# Designing a minibinder against a dinitrogenase iron-molybdenum cofactor biosynthesis domain-containing protein

Target, from Phycisphaerales: MLLRIAIPTVDGQFSPHFGKCDGLYICEFNPQTRVVVNPRIVTRPAHTKLHDLGHMLLELSVDMVLGGGMNPNTVANLESVGIDCCLGMSGKTPLDVLHNYDHNPDQERSNICPGVQNPNYQCKYDC

Starting binder: SLSFAERWRRRLSKLKSKPKPRGHFEDNPEIKKLRHQLEALLALLESPDATEEEREDYILEIKRVYREIALALLDMHGGDDSDGWAALAAN

Here is the predicted structure of the unmutated complex.
Amino acid sequence: MLLRIAIPTVDGQFSPHFGKCDGLYICEFNPQTRVVVNPRIVTRPAHTKLHDLGHMLLELSVDMVLGGGMNPNTVANLESVGIDCCLGMSGKTPLDVLHNYDHNPDQERSNICPGVQNPNYQCKYDC
Amino acid sequence: SLSFAERWRRRLSKLKSKPKPRGHFEDNPEIKKLRHQLEALLALLESPDATEEEREDYILEIKRVYREIALALLDMHGGDDSDGWAALAAN
Repeated sequence: MLLRIAIPTVDGQFSPHFGKCDGLYICEFNPQTRVVVNPRIVTRPAHTKLHDLGHMLLELSVDMVLGGGMNPNTVANLESVGIDCCLGMSGKTPLDVLHNYDHNPDQERSNICPGVQNPNYQCKYDC
Repeated sequence: SLSFAERWRRRLSKLKSKPKPRGHFEDNPEIKKLRHQLEALLALLESPDATEEEREDYILEIKRVYREIALALLDMHGGDDSDGWAALAAN
């Protein structure tokens, strides 16, 4: 069974901050065979807001986002429309991030922008 | 851990027309039809008679129908605005 994966990018590299991305690395991934199919970058249109990016993911039929940090409201929005969010990822390239996920998919990871869970945390970026 | 069907039944139960209670949005006929279709697919997925190939087909269709419902509800709430998204996520 193939999963459609989205990974936020800036200039083709992994963006730890979902809301700052200029594009999305999209692929279909088979978690049983570990085969990656149709890797591509979809450019984020200029002036799109976070909810527009959520709509874009929905139109692309994305199953799961692999991200670093994401605004908790954005997480809730994506989850409500059937898009899974795996946060706390790291890597240089989107493929590195995917391989890190695949190496330990059940690893406990946390949003690097956890504002709701840590009242003293100050996110300097729009996650 | 929850099965695929249990996870998606939970998602479906939270995916409601809003606002309520006074100025309720009710499901329009298209959304009602899609919800019935999704419930039927979930039941087919849970059938002991389903082959693995059929289960994979049902899973793909469940995701497609669920997203169609979500898109229709966002459109009812005014499309791209954050209020529509917040209404869906509030459950």

All structures and outcomes here came from computational prediction, not from an assay.

## Arg67→Gln/Leu74→Arg

Binder Arg67, in helix 3, packed against target Leu58 and Ser61, hydrogen-bonded to the Val62 backbone and formed a salt bridge with Asp63. Binder Leu74 grazed target His55 and Leu58. Carrying both replacements, the modelled complex appeared far less stable than with the starting template. No reliable pose emerged, and neither replacement could be singled out.

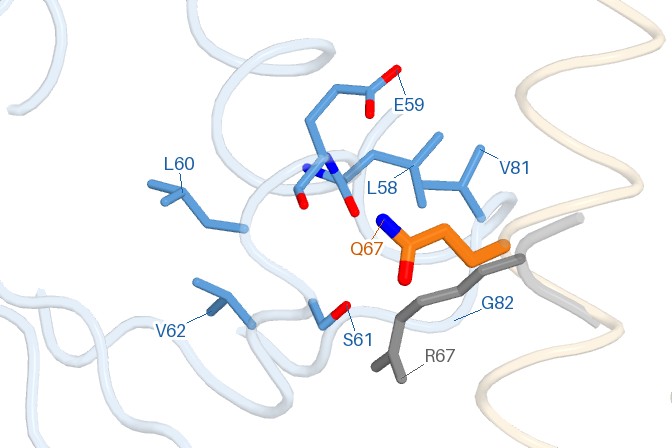
Arg67→Gln overlaid on the template's pose near target Leu58, Ser61 and Val62, with the old side chain gray, the new one orange and target residues blue. The close-ups each come from a single predicted structure, whose polar contacts are dashed; the text goes by what most predictions agree on, which may be fewer bonds.

## Leu71→Arg

Binder Leu71, in helix 3, rested against target Leu58 and Glu59. With arginine engineered here, the target was predicted to find the binder a tighter partner, and this variant became the template. Arg71 only brushed Leu58, while binder Trp85 gained a hydrogen bond to target His55. A positive charge plausibly suited nearby Glu59, although this model showed no salt bridge between them.

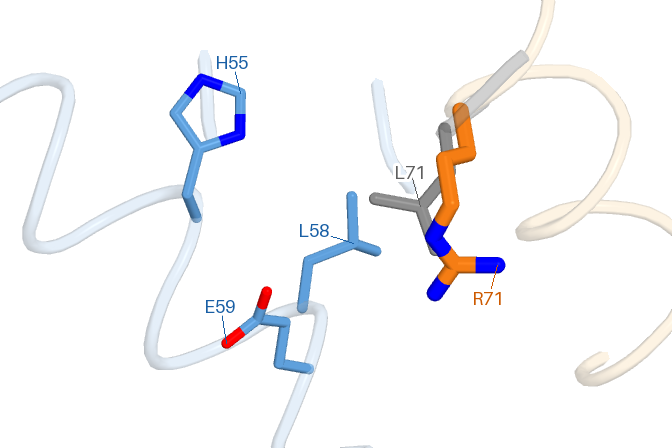
Leu71→Arg beside target His55, Leu58 and Glu59.

## Leu74→Ile/Asp80→Asn

Binder Leu74 lightly touched target His55, Leu58 and Val81, and the binder's loop residue Asp80 lay against His55. The predicted effect on affinity was detrimental, so the template was retained. Ile74 no longer reached Leu58, and Asn80 had no persistent contact. Either the branched shape or the lost charge could have been responsible.

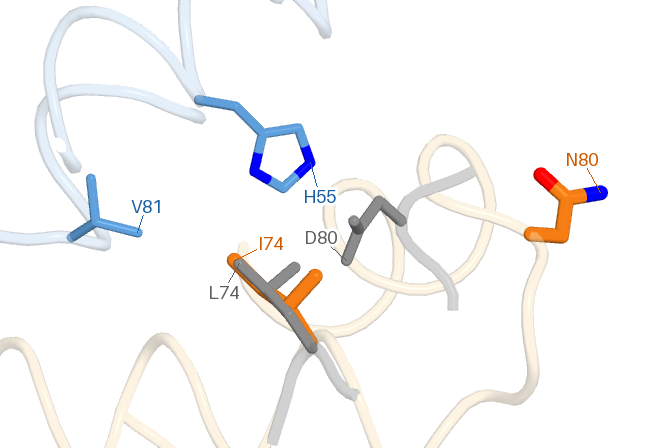
Leu74→Ile/Asp80→Asn near target His55 and Val81, with the old binder overlaid on the new pose.

## Lys18→Ser/Ala89→Thr

Binder Lys18, in a loop, had no lasting target contact, while Ala89, in helix 4, packed against target Ala76. The models suggested that this variant might well bind as tightly as the template, which stayed in place. Ser18 remained unengaged, and Thr89 skimmed target Ala76 and Ser80, apparently adding little.

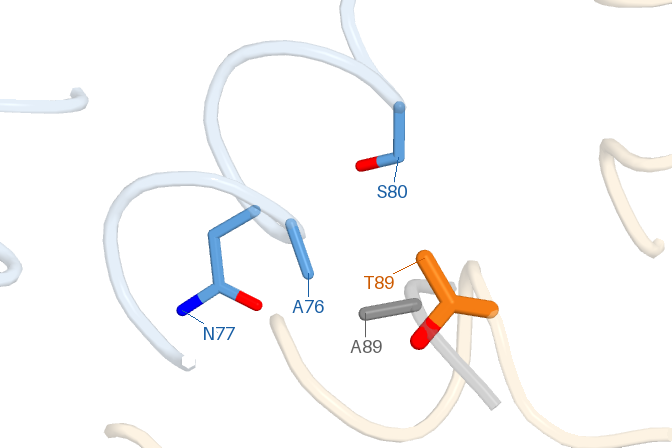
Ala89→Thr beside target Ala76, Asn77 and Ser80.

## Arg67→Gln/Asp81→Lys

Binder Arg67 engaged target Leu58, the Val62 backbone and Asp63, while Asp81, in a binder loop, grazed target His51. Versus the template, the variant was predicted to bind far worse and was discarded. The binder shifted: Gln67 hydrogen-bonded to the backbone of target Val62 and Gly82, and Lys81 packed against target His51 and His55. These contacts evidently could not offset losing the Asp63 salt bridge and the packing of binder Glu56 and Ile59 on target Met1.

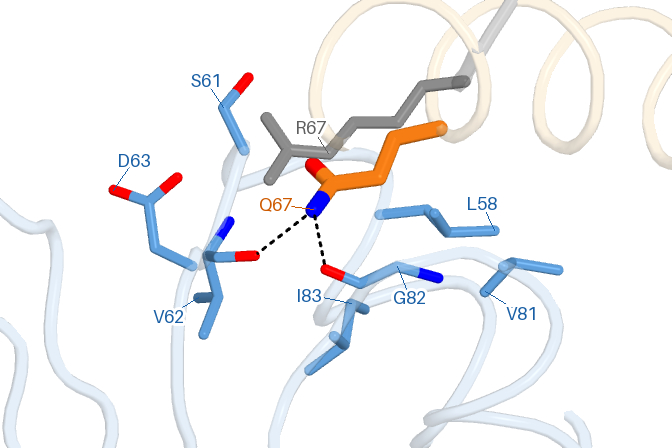
Arg67→Gln among target Leu58, Val62, Asp63 and Gly82.

## Arg67→Gln

Here only binder Arg67, the partner of target Leu58, Val62 and Asp63, was replaced. The computed complex appeared far less stable than the template's, and the variant was dropped. It had no dependable pose. This replacement was thus damaging by itself, probably because glutamine, shorter and neutral, can form hydrogen bonds but cannot balance the charge of Asp63.

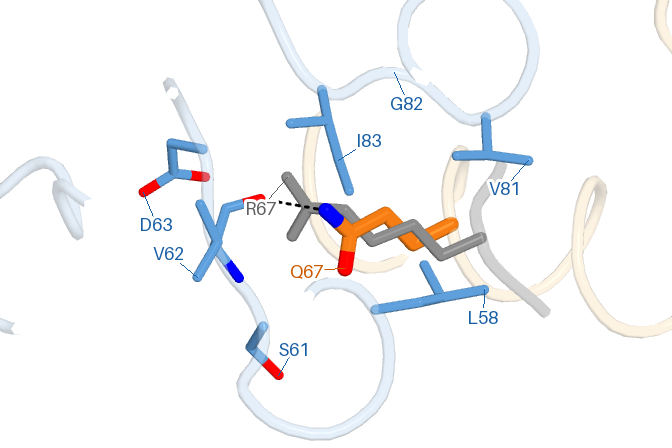
Arg67→Gln near target Leu58, Val62 and Asp63.

## Ala89→Thr

Binder Ala89, which sat against target Ala76, was replaced alone. The target was predicted to find this variant an essentially unchanged partner, and the template stood. Thr89 kept the Ala76 contact, while binder Trp85 lost its packing on target His51. The site seemed to have room for threonine without rewarding it.

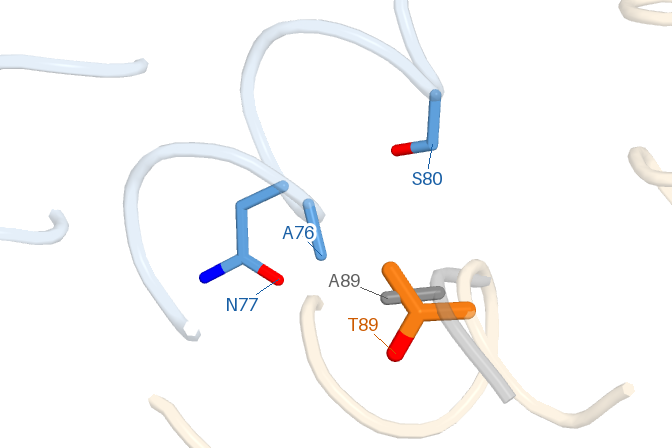
Ala89→Thr facing target Ala76, Asn77 and Ser80.

## Asp57→Glu/Ala89→Thr

Binder Asp57, in helix 3, had no regular target contact, and Ala89 met target Ala76. No appreciable effect on affinity was expected, so neither replacement was adopted. Glu57 stayed clear of the target, and Thr89 brushed target Ala76, Asn77 and Ser80. Lengthening an acid outside the interface seemed to matter little.

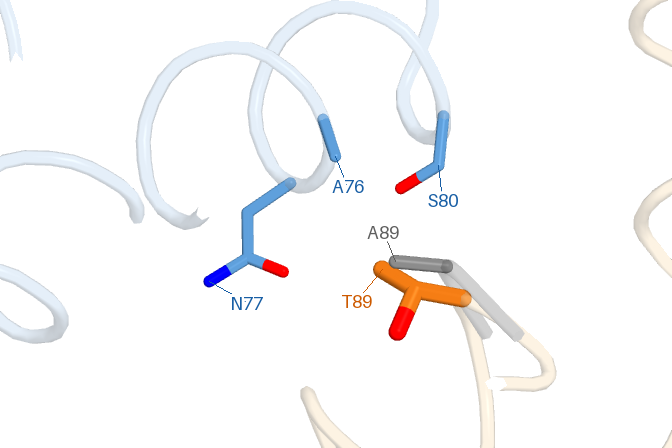
Ala89→Thr with target Ala76, Asn77 and Ser80.

## Leu88→Val

Binder Leu88, in helix 4, made glancing contact with target Ser80 and Val81. Taken alone, this replacement was predicted to leave binding much weaker than the template's, and it was rejected. Val88 packed against Ser80, and binder Phe4 reached target Met1, Leu3 and Asp63. However, binder Arg11 lost its hydrogen bond to the target's Gly82 backbone, and binder Ile59 and Ala89 left target Met1 and Ala76, respectively. Valine, shorter and less suited to helices, may have disturbed how helix 4 was seated.

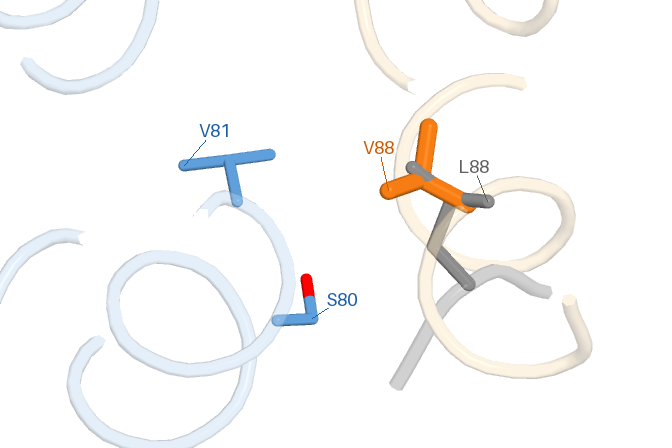
Leu88→Val beside target Ser80 and Val81.

## Leu60→Ile/Asp81→Thr

Binder Leu60, in helix 3, packed on target Met1, and binder Asp81 grazed target His51. Versus the template, this variant was predicted to bind better, and it became the new template. Ile60 and Thr81 kept those contacts. Binder Asp80 gained a hydrogen bond to target His51, while Trp85 lost its bond to target His55. Removing a negative charge near target Asp52 may have helped the loop settle, but Ile60 could also have contributed.

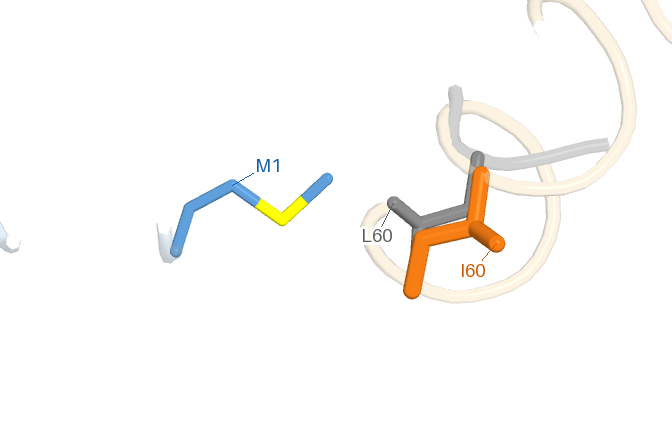
Leu60→Ile against target Met1.

## Arg67→Gln/Ala89→Thr

Binder Arg67 contacted target Leu58, Ser61, Val62 and Asp63, and Ala89 rested on target Ala76. Carrying these replacements, the modelled complex appeared much less stable, so the template was kept. In a shifted pose, Gln67 retained Leu58 and hydrogen-bonded to the target's Val81 backbone, but the salt bridge was gone. Thr89 only skimmed target Ser80. Given the earlier single replacements, Gln67 was the likely cause.

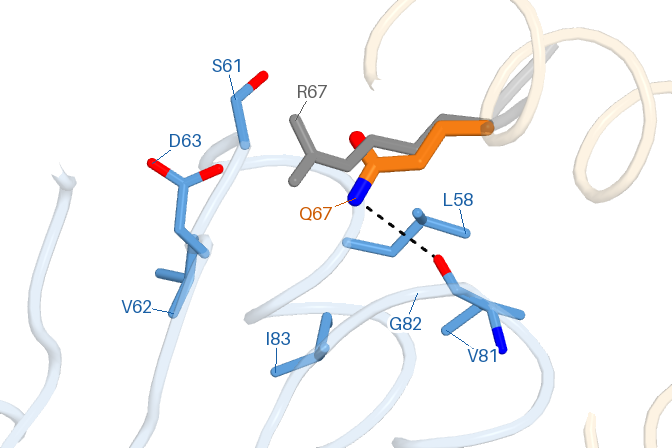
Arg67→Gln near target Leu58, Asp63 and Val81.

## Glu56→Asp/Tyr66→Asn

In binder helix 3, Glu56 packed on target Met1, while Tyr66 covered target Ser80, Val81 and Gly82 and hydrogen-bonded to the Ser80 backbone. The target was predicted to find this variant a far looser partner, and it was set aside. Asp56 lost Met1, Asn66 scarcely reached Val81, and the binder moved, breaking the salt bridge from its Arg11 to target Glu79. Losing the broad aromatic ring was a plausible cause, though the replacements were not separated.

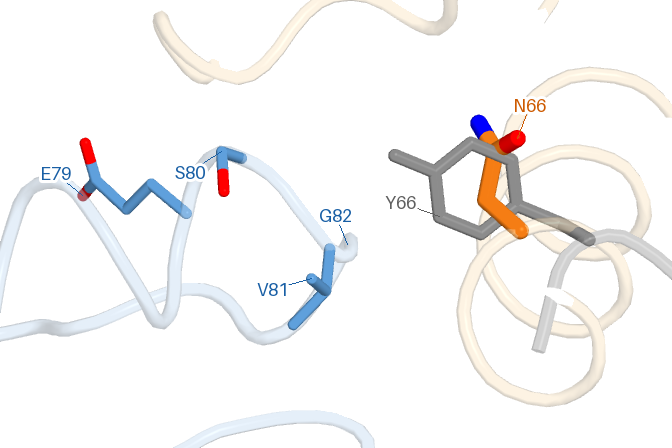
Tyr66→Asn beside target Glu79, Ser80, Val81 and Gly82.

## Arg7→Gln/Ala89→Pro

Binder Arg7, in helix 1, formed a salt bridge with target Asp84, and Ala89 packed against target Ala76. The predicted effect on affinity was severely detrimental, and the template remained. No trustworthy pose was found. Glutamine removed the charge facing Asp84, and proline could have distorted helix 4, so either or both might have been at fault.

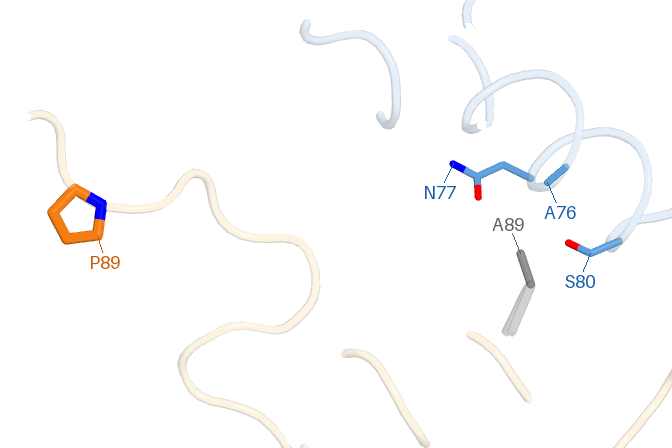
Ala89→Pro overlaid on the template's pose near target Ala76, Asn77 and Ser80.

## Thr81→Asp/Leu88→Ile

Binder Thr81 lightly touched target His51, as Leu88 did target Ser80 and Val81. The models indicated that this variant might well bind less tightly than the template, and it was not kept. Ile88 made similar light contacts. Asp81 packed against target His51 and hydrogen-bonded to His55, but lay near the like charge of Asp52, and binder Asp80 lost its bond to His51. That loop rearrangement or the branching of Ile88 could explain the decline.

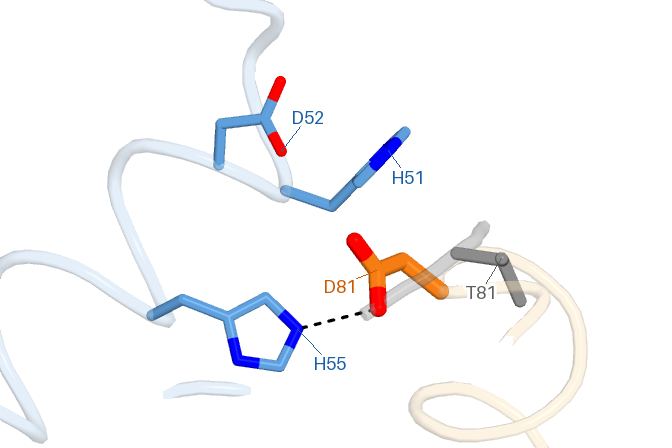
Thr81→Asp among target His51, Asp52 and His55.

## Asp57→Glu/Ser82→Glu

Binder Asp57 lacked steady target contacts, and Ser82, in helix 4, just reached target His51. Versus the template, the variant was predicted to bind better, and both replacements were carried forward. Glu57 remained unengaged, whereas the longer Glu82 packed against His51. Since Glu57 had made no evident difference alongside Thr89, Glu82 was the likelier contributor, although it was not tested alone.

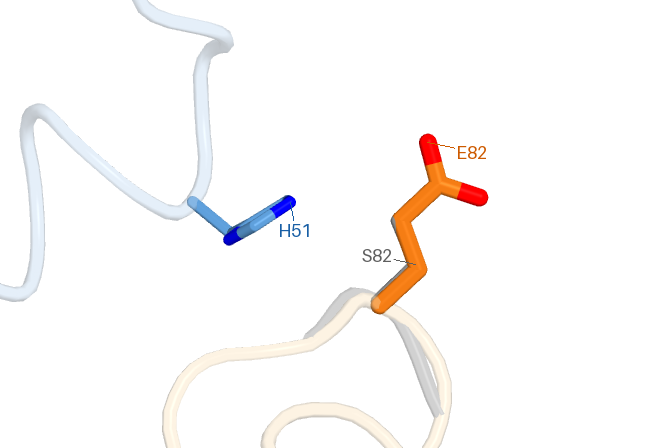
Ser82→Glu against target His51.

## Thr81→Lys/Ala90→Ser

Binder Thr81 brushed target His51, while Ala90, in the binder's tail, had no stable contact. Carrying this pair, the computed complex appeared less stable than the template's, and the pair was abandoned. Lys81 still grazed His51 and Ser90 stayed free. Binder Trp85 regained its hydrogen bond to target His55, but Asp80 again lost its bond to target His51, which may have mattered more.

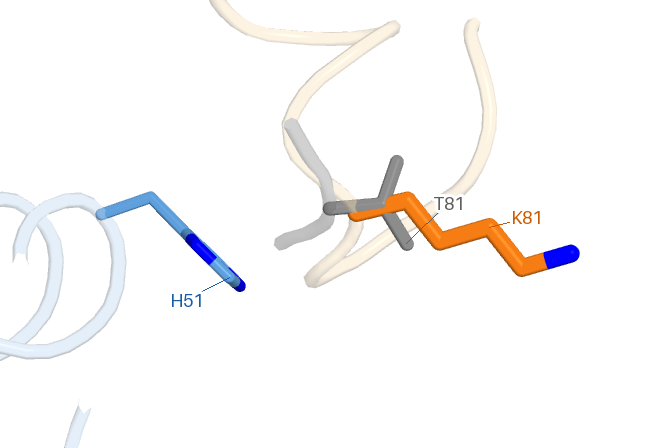
Thr81→Lys beside target His51.

## Asn91→Gln

Asn91, at the binder's C-terminus, made no sustained target contact. With glutamine there, the target was predicted to find the binder a looser partner, so the template was retained. Gln91 was equally unengaged, and the contacts offered no explanation.

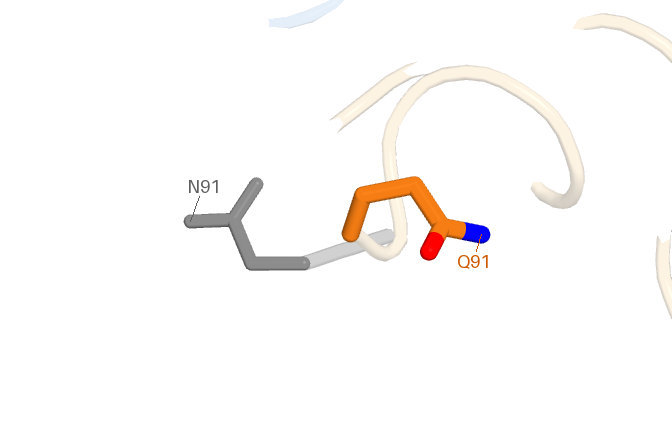
Asn91→Gln, with no target residue close enough to be drawn.

## The resulting design and what the target favored

The best design carried Asp57→Glu/Leu60→Ile/Leu71→Arg/Asp81→Thr/Ser82→Glu. It was predicted to bind far better than the starting binder, with a confidently modelled interface.

Its sequence: SLSFAERWRRRLSKLKSKPKPRGHFEDNPEIKKLRHQLEALLALLESPDATEEEREEYIIEIKRVYREIARALLDMHGGDTEDGWAALAAN

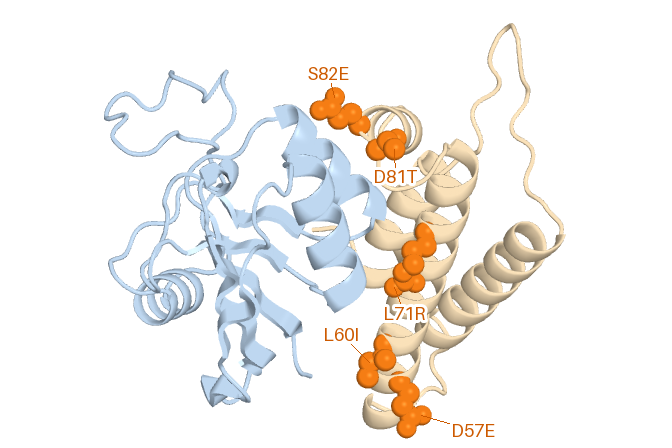
The whole final complex, with the target pale blue, the binder pale orange and side chains that differ from the start shown as orange spheres.

The predictions favored positive side chains facing the target's acids. The clearest case was binder Arg67, which paired with target Asp63 while also engaging Leu58 and the nearby backbone. Binder Arg71 was beneficial alone and formed a salt bridge with target Glu59 in the final model. Binder Lys63 also met target Asp63, and Arg11 met target Glu79 and Asp84, though neither binder residue was varied.

Large aromatic and aliphatic groups supplied much of the modelled packing. Binder Trp8, Tyr66 and Ala70 lay along the target's Ser80–Gly82 stretch, Trp85 spanned target His51, Gly54, His55, Asn77 and Val81, and Glu56, Ile59 and Ile60 surrounded target Met1. Near target His51, the favored binder combination was Asp80, a small neutral Thr81 and the longer Glu82. Binder position 89 accepted alanine or threonine.

The predictions argued most directly against glutamine at binder position 67, valine at 88 and, for unclear reasons, glutamine at 91. Paired replacements gave weaker grounds for avoiding a small residue at 66, a neutral one at 7 or 80, a charge at 81 and proline at 89.